A surface that mixes hydrocarbon with charge poses a double problem: a binder must cover the greasy side chains without stranding the charged ones away from water or a partner. The site considered here, on a bacterial peptidase M15A C-terminal domain-containing protein, sets helical leucines among lysines, arginines and acidic residues, and the binder is a nanobody. No binding measurements enter this account; every structure and effect is predicted.

The target sequence is: MRSSNFIDWSKIKFFNKKEFKCRCCGNSNISANLVLKLDLARELAETPFIITSGYRCPKHNQEVGGVKDSAHVHGLAVDIAVPDNVARLNILRGLIIAGFRRIGIGKDFIHADIDKSKPNNLWLYPSKAGQAKDK

The starting nanobody sequence is: QVQLVESGGGLVQSGDSLRLSCTASGRPFRLLAMGWYRQAPGKRRELVADIFPSGKTDYADSVKGRFTISRDNTKDTVYLQMNSLKPEDTAVYYCNAYDFYDERDYWGKGTQVTVSS

The two are predicted to dock like this:
Amino acid sequence: MRSSNFIDWSKIKFFNKKEFKCRCCGNSNISANLVLKLDLARELAETPFIITSGYRCPKHNQEVGGVKDSAHVHGLAVDIAVPDNVARLNILRGLIIAGFRRIGIGKDFIHADIDKSKPNNLWLYPSKAGQAKDK
Amino acid sequence: QVQLVESGGGLVQSGDSLRLSCTASGRPFRLLAMGWYRQAPGKRRELVADIFPSGKTDYADSVKGRFTISRDNTKDTVYLQMNSLKPEDTAVYYCNAYDFYDERDYWGKGTQVTVSS
């Protein structure tokens, strides 16, 4: 199964296109490979994934303090809301088993991406000003 | 590494049914997207049907309503039930597995299906 530039949303069980749109401009340039892997992760986690950030246009990425070459700008990343510690555990388990190799842990969210231009990493976001939504 | 072994091919008459099976090993089966592709002589390999870990399925237009893909995670096996076979279904059928973890496709050796008129 080779990845496509176009997502066949009929193959996606838990998400729809609008969940990944940029909050600033409404465009959604989200990777098919990301969405498919995320759908598997959601299945494994057995808990809802509330997408708080998907694709970010360059303007919006700058406004939220993202790095210039953020995985979000390339449609390779998502931020998932973490309402409590049980959800954090379940979401993280699903992401790891599905094969996400880049995971950022925030106070109330988890970042996951498939950006192969960056090393595999598990990192913690700072809890105060100066924090980025990704690395 | 995923290893795939197909079975169930053969020679049948137009209108007959066949059931193909493919057993996977090497990775947890429930985490794999499974599929069937086919290749007729002189043609490109084409998707026939796939089934995702979620249970979502998709079919080529030419087989909708006649073929059914299913999976049994307790036997690490994917099936293709092929009903109302036509001569144009004649091809080598290949089992495919996609592993989301290593992001690679794996292929079986193929099984021949021949439908005579």
């Amino acid at each position: 199964m080779r990845s496509s530039n176009f997502i066949d949303w009929s193959k996606i069980k838990f998400f729809n296109k609008k969940e990944f749109k940029c909050r600033c401009c409404g465009n959604s340039n989200i990777s098919a490979n990301l969405v498919l892997k995320l759908d598997l992760a959601r299945e494994l986690a057995e808990t809802p994934f509330i997408i708080t950030s998907g694709y970010r246009c360059p303007k919006h990425n700058q406004e939220v303090g993202g790095v210039k070459d953020s995985a979000h700008v390339h449609g390779l990343a998502v931020d998932i809301a973490v309402p409590d510690n049980v959800a954090r555990l379940n979401i993280l388990r699903g992401l790891i088993i599905a094969g996400f190799r880049r995971i950022g842990i925030g106070k109330d969210f988890i970042h996951a991406d498939i950006d192969k231009s960056k090393p595999n990493n598990l990192w913690l976001y700072p809890s105060k000003a100066g924090q980025a939504k990704d690395k | 590494q995923v290893q795939l072994v197909e079975s169930g091919g053969g020679l049948v008459q137009s209108g007959d049914s066949l059931r193909l099976s493919c057993t996977a090993s090497g990775r947890p089966f429930r985490l794999l997207a499974m599929g069937w592709y086919r290749q007729a002589p002189g043609k490109r390999r084409e998707l026939v049907a796939d089934i995702f870990p979620s249970g979502k399925t998709d079919y080529a237009d030419s087989v909708k309503g006649r073929f059914t893909i299913s999976r049994d995670n307790t036997k690490d096996t994917v099936y293709l039930q092929m009903n109302s076979l036509k001569p144009e279904d004649t091809a080598v059928y290949y089992c495919n597995a996609y592993d989301f973890y290593d992001e690679r496709d794996y292929w079986g050796k193929g099984t021949q299906v021949t439908v005579s008129s």

Residues are numbered sequentially along each chain, with no antibody scheme.

The first variant puts threonine in place of Phe52, a CDR2 residue resting against the target's Lys11 and Leu36. It is predicted to be a far stronger binder than the starting design, and the mutation is kept. Threonine retains only the Lys11 contact, while the binder's Phe100 settles against target Lys37. The smaller side chain may let the neighbouring loops seat better.

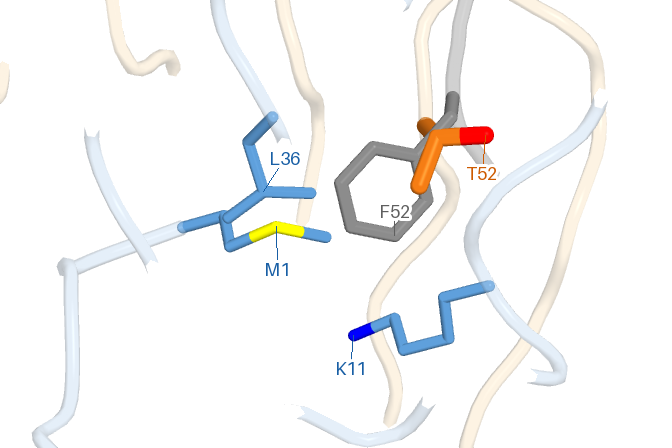
Threonine in place of Phe52 near target Lys11 and Leu36, with the old side chain gray, the new one orange and target residues blue. The close-ups each come from a single predicted structure, whose polar contacts are dashed; the text goes by what most predictions agree on, which may be fewer bonds.

In CDR1, Ala33 has no lasting contact with the target. If tyrosine took its place, binding would probably be compromised. The ring reaches target Arg2 and Leu36 and hydrogen-bonds to Lys11, and the binder's Tyr98 also meets Arg2. These added contacts do not explain the loss.

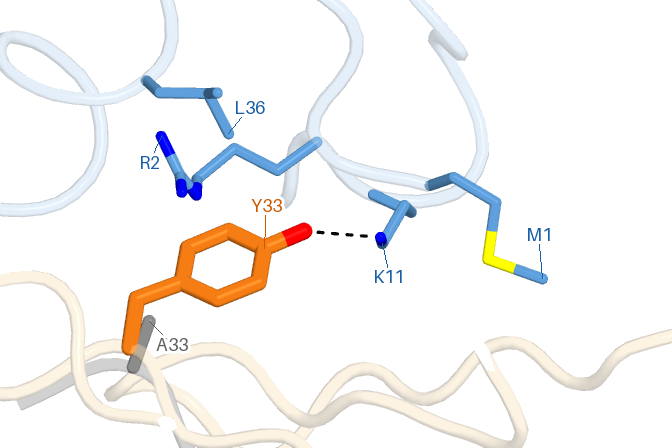
Tyrosine in place of Ala33, with target Arg2, Lys11 and Leu36.

Phe100, in CDR3, lies against the target's Leu36, Lys37 and Leu40, with a backbone hydrogen bond to Lys37. The binder bearing tyrosine in its place is predicted to hold the target less well than the best design so far. The hydrogen bond and Leu40 contact survive, but packing with Leu36 and Lys37 lapses, perhaps because the hydroxyl displaces the ring.

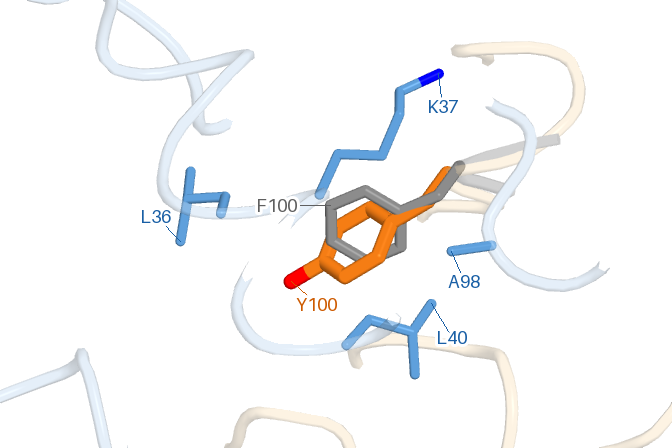
Tyrosine in place of Phe100, with target Leu36, Lys37 and Leu40.

Another variant has tyrosine in place of Pro53, a CDR2 residue touching target Leu40, and valine in place of Asn96, a CDR3 residue without a steady partner. Incorporating both is expected to reduce affinity sharply. The tyrosine hydrogen-bonds to target Asp39 and spreads over Asp39, Leu40 and Glu43, while the valine grazes Met1. The binder's Asp58 pairs with target Lys11, but its Lys56 leaves target Lys13. This variant alone cannot apportion the loss.

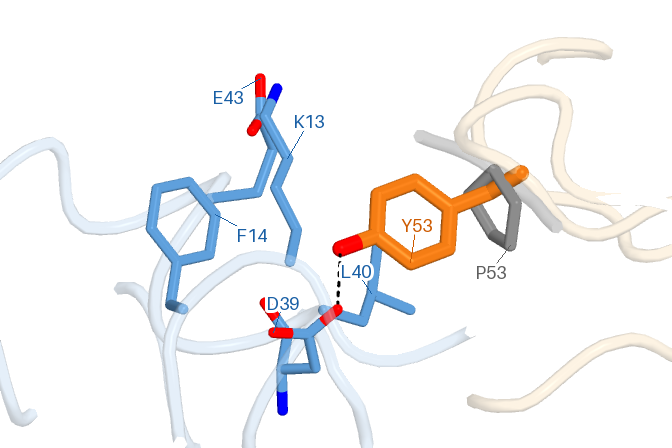
Tyrosine in place of Pro53, with target Asp39, Leu40 and Glu43.

Tyrosine in place of Pro53, the neighbour of target Leu40, is then tried alone: likely a far poorer binder than the best design so far. The ring again covers target Asp39, Leu40 and Glu43 and forms hydrogen bonds, but the binder's Leu31 loses target Ile97. This mutation therefore suffices for a large predicted loss, possibly because its bulk shifts CDR1.

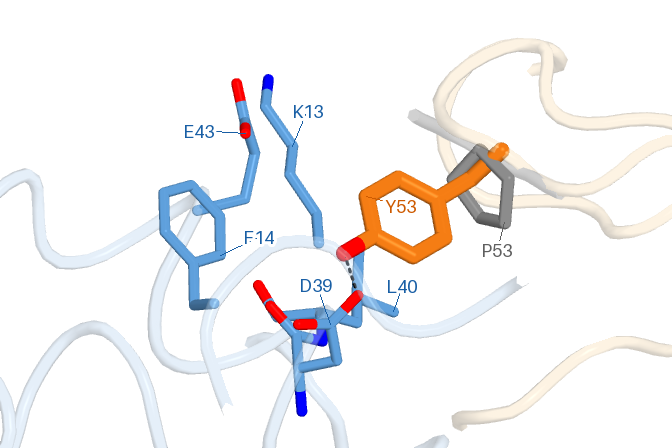
Tyrosine in place of Pro53 alone, with target Asp39, Leu40 and Glu43.

Leu31 of CDR1 nestles against the target's Leu44 and Ile97. If serine replaces it, predicted binding goes down steeply. Serine only brushes target Leu40, and is presumably too short and polar to cover this hydrophobic patch.

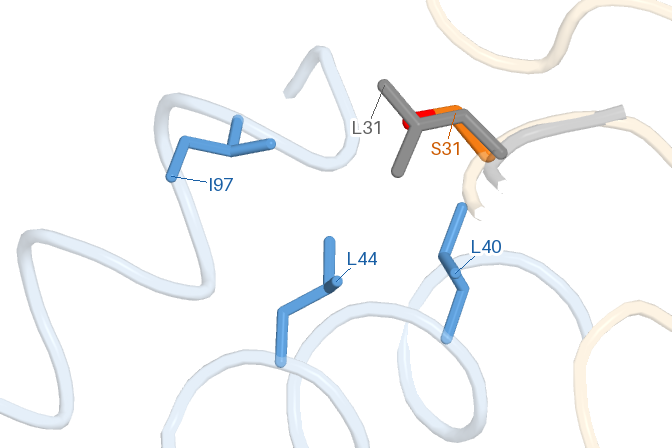
Serine in place of Leu31, with target Leu40, Leu44 and Ile97.

A combined variant has tyrosine in place of Ala33 and valine in place of Asn96, both previously without steady contacts, plus tyrosine in place of Phe100, which lies on target Leu36, Lys37 and Leu40. It is predicted to be much the weaker binder. No reliable bound arrangement emerges, so no contact can be blamed.

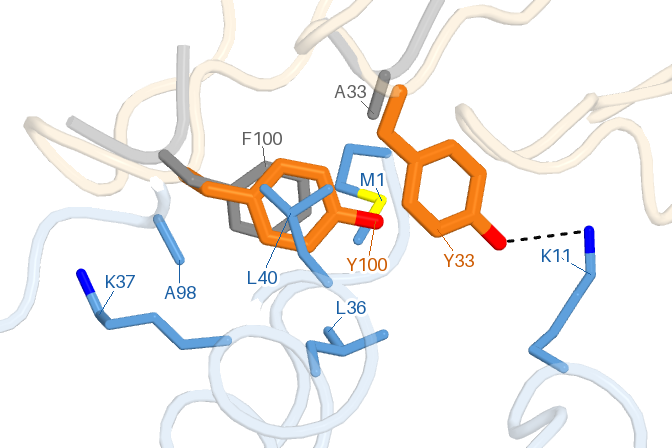
Tyrosines in place of Ala33 and Phe100, with target Lys11, Leu36, Lys37 and Leu40.

Ser54, in CDR2, touches target Lys13. If aspartate took its place, binding would probably be badly compromised. The variant's placement on the target is uncertain. A carboxylate might seem to suit the lysine, but the target's Asp39 and Glu43 are also nearby and could repel it.

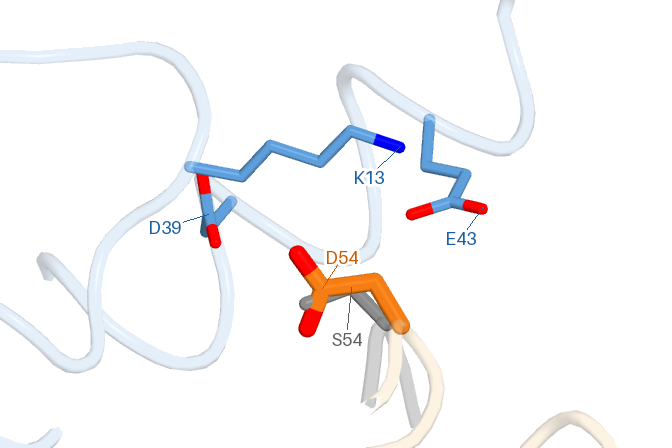
Aspartate in place of Ser54, laid onto the earlier design's pose, with target Lys13, Asp39 and Glu43.

Valine in place of the unengaged Asn96 is next paired with tyrosine in place of Phe100, the ring on target Leu36, Lys37 and Leu40. This binder is predicted to stick far less well than the best design so far. The tyrosine keeps both leucines and the backbone bond to Lys37, and the valine skims target Met1. The loss exceeds that with the tyrosine alone, suggesting that valine costs something here, though the contacts do not show what.

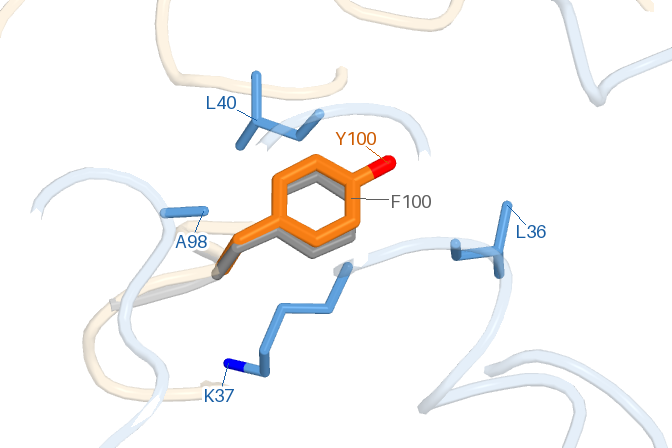
Tyrosine in place of Phe100, with target Leu36, Lys37 and Leu40.

Incorporating glycine in place of Asn96, which has no steady target contact, is expected to reduce affinity. Glycine finds no partner either, so any cause is probably internal, such as a looser base for CDR3.

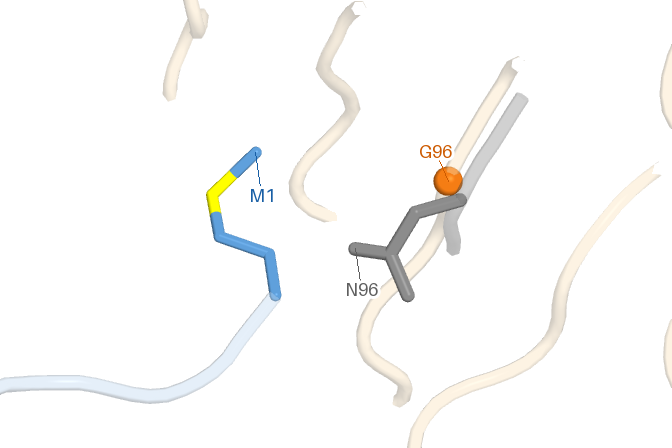
Glycine in place of Asn96, with target Met1.

Isoleucine in place of Leu31, asparagine in place of Ala33 and phenylalanine in place of Thr52 come together. Beforehand, the leucine touches target Leu44 and Ile97, the alanine nothing steadily, and the threonine Lys11. The result is likely a poorer binder. Isoleucine keeps only Leu44, asparagine finds no partner, and phenylalanine regains Leu36. The salt bridge to target Lys11 passes from the binder's Asp50 to Asp58. Thinner hydrophobic cover and the restored ring could both contribute.

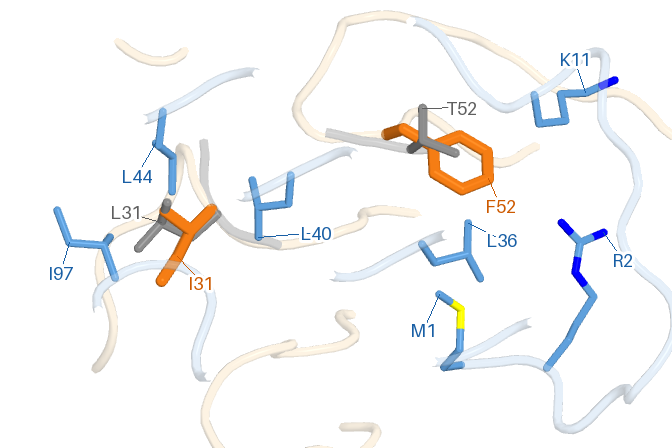
Isoleucine in place of Leu31 and phenylalanine in place of Thr52, with target Lys11, Leu36, Leu44 and Ile97.

Another variant puts tyrosines in place of Ala33, Pro53 and Phe100. The alanine is unengaged, the proline touches target Leu40, and the phenylalanine lies on Leu36, Lys37 and Leu40. With these mutations applied, predicted binding goes up, and all three are carried forward. Tyr33 meets target Arg2 and Leu36 and hydrogen-bonds to Lys11; Tyr53 bonds to Asp39 and covers Leu40 and Glu43; Tyr100 holds both leucines.

Elsewhere, the binder's Tyr98 engages target Arg2 and Asn33, its Tyr101 moves a backbone hydrogen bond from target Arg101 to Lys37, and its Leu31 releases target Ile97. Each new tyrosine is unfavorable alone, so together they probably support a slightly different seating that none can sustain singly.

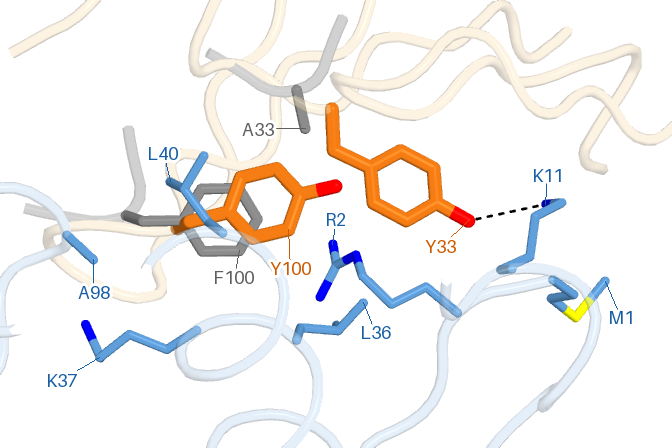
Tyrosines in place of Ala33 and Phe100, with target Arg2, Lys11, Leu36, Lys37 and Leu40.

A variant with valine in place of the still unengaged Asn96 is built on this background. It is predicted to be neither stronger nor weaker, and the asparagine stays. Valine leans on target Met1, whose backbone hydrogen-bonds to the binder's Tyr37. Contacts with a chain end, which is often mobile, may be worth little.

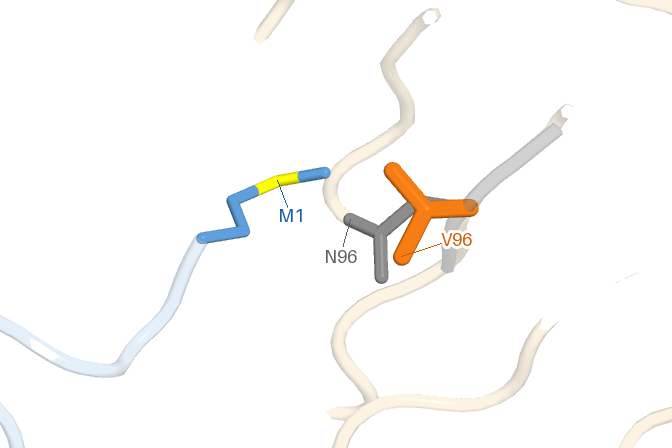
Valine in place of Asn96, with target Met1.

Phe29 of CDR1 has no steady target contact, and Thr57 of CDR2 only grazes target Lys11. If isoleucine and histidine took their respective places, binding would probably be improved, and both join the best design so far. Neither engages the target more than its predecessor, although the binder's Lys56 now reaches target Ile12. The benefit may come through loop shape, and cannot be assigned to either mutation.

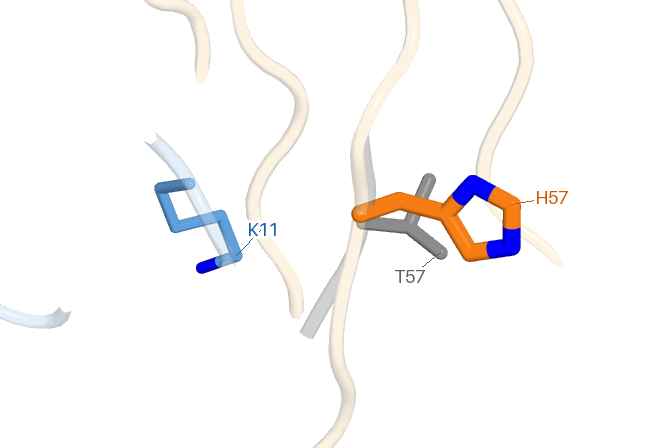
Histidine in place of Thr57, with target Lys11.

Tyr98, in CDR3, now rests on target Arg2 and Leu36 and hydrogen-bonds to Asn33. The binder bearing threonine in its place is predicted to hold far less well. Threonine touches only target Met1, bonding to its backbone. The binder's Leu31, Tyr33 and Glu103 also lose packing with target Leu40, Leu36 and Lys37 respectively, suggesting that the ring braces the wider interface.

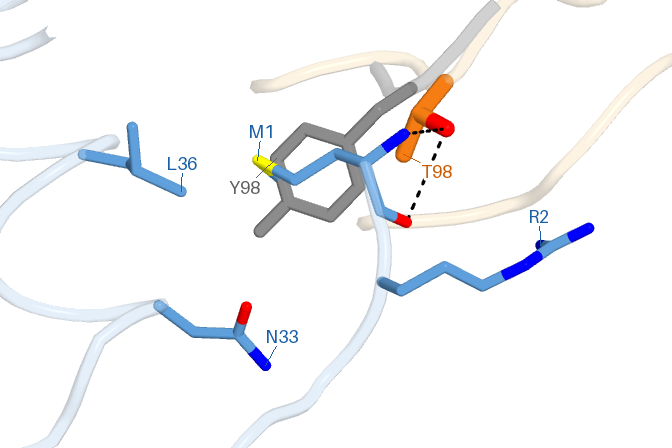
Threonine in place of Tyr98, with target Met1, Arg2, Asn33 and Leu36.

Histidine in place of Tyr53, which spans target Asp39, Leu40 and Glu43, is combined with leucine in place of Asn96, now just brushing target Arg2. Incorporating both is expected to reduce affinity greatly. Histidine hydrogen-bonds to Asp39 and the Leu40 backbone but falls short of Glu43, and leucine adds no contact. The binder's Leu31, Tyr33 and Lys56 lose target Leu40, Leu36 and Ile12. The shorter ring may unsettle the seating, though the leucine could share responsibility.

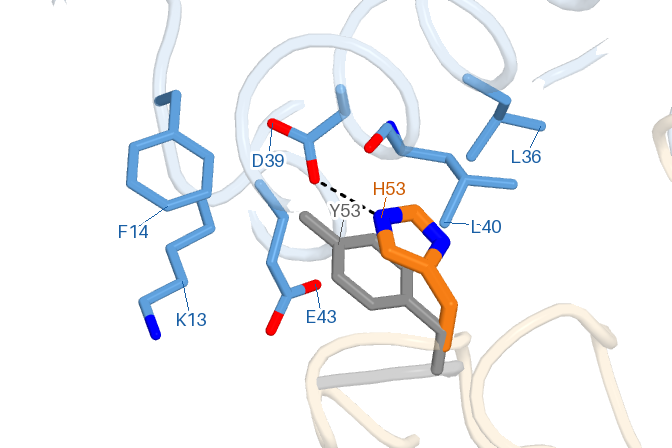
Histidine in place of Tyr53, with target Asp39, Leu40 and Glu43.

Phenylalanines in place of Tyr53 and Tyr100 are joined by threonine in place of Tyr101. The first two tyrosines flank target Leu40 and bond to Asp39 and Lys37 respectively; the third covers target Ala98, Gly99 and Arg101, bonding to Arg101 and Lys37. The variant is likely a far poorer binder. The phenylalanines preserve the packing, but all three positions lose their hydrogen bonds and threonine reaches only Gly99. The binder's Tyr98 also leaves target Asn33 and Leu36. Lost polar anchors and lost ring surface may both matter.

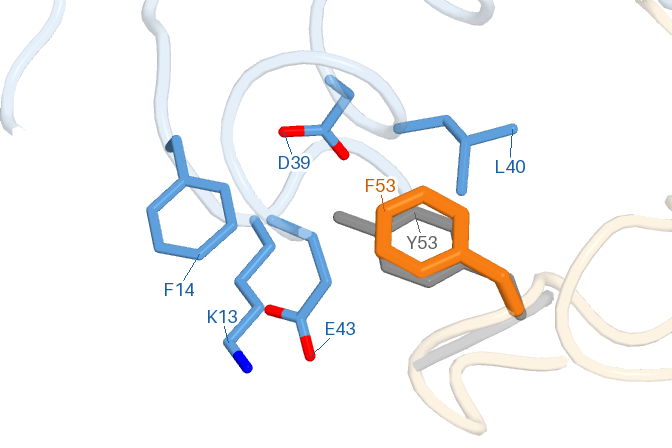
Phenylalanine in place of Tyr53, with target Asp39, Leu40 and Glu43.

Thr52 still sits against target Lys11. If phenylalanine alone is restored in its place, predicted binding falls steeply. The ring reclaims target Leu36, while the binder's Tyr33 loses both that leucine and its hydrogen bond to Lys11. New polar contacts from the binder's Lys56, Asp58 and Tyr101 do not compensate. The rings at 33 and 52 appear to compete for the same space.

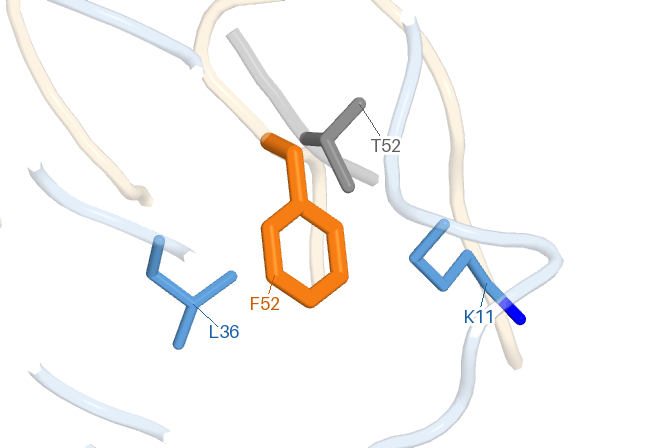
Phenylalanine in place of Thr52, with target Lys11 and Leu36.

The best design overall carries Ile29, Tyr33, Thr52, Tyr53, His57 and Tyr100. It has a confidently modelled interface and is predicted to bind far better than the starting nanobody.

Its sequence is: QVQLVESGGGLVQSGDSLRLSCTASGRPIRLLYMGWYRQAPGKRRELVADITYSGKHDYADSVKGRFTISRDNTKDTVYLQMNSLKPEDTAVYYCNAYDYYDERDYWGKGTQVTVSS

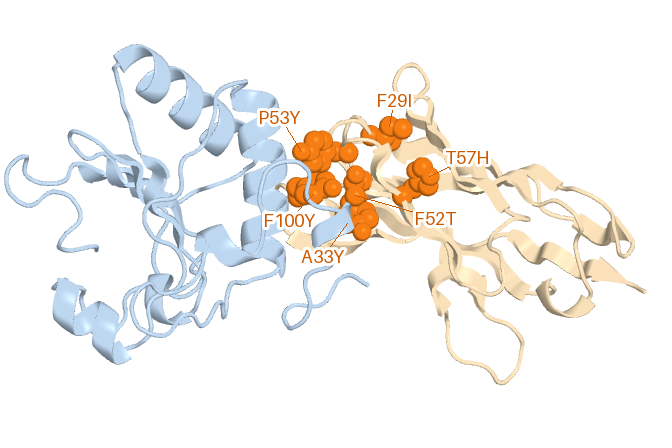
The final complex, with the target pale blue, the binder pale orange and side chains that differ from the start as orange spheres.

The predictions favor a binder that covers the target's Leu36 and Leu40 with rings whose polar groups can serve the charged rim. Tyrosines at binder positions 33, 53 and 100 are favored as a set, supported by Tyr98 near target Arg2 and Asn33 and probably by Tyr101 near target Arg101. Binder position 31 suits a hydrophobic side chain such as leucine, and position 52 the compact threonine. Around this core, the binder's Asp50 pairs with target Lys11, Glu103 with target Lys37 and Lys116, and Asp105 with target Arg2.

The predictions disfavor phenylalanine at binder position 52, aspartate at 54, serine at 31, glycine at 96 and threonine at 98. They also warn against introducing the three tyrosines singly: on this surface, a side chain's value appears to depend more on its fit with its neighbours than on the contacts it adds.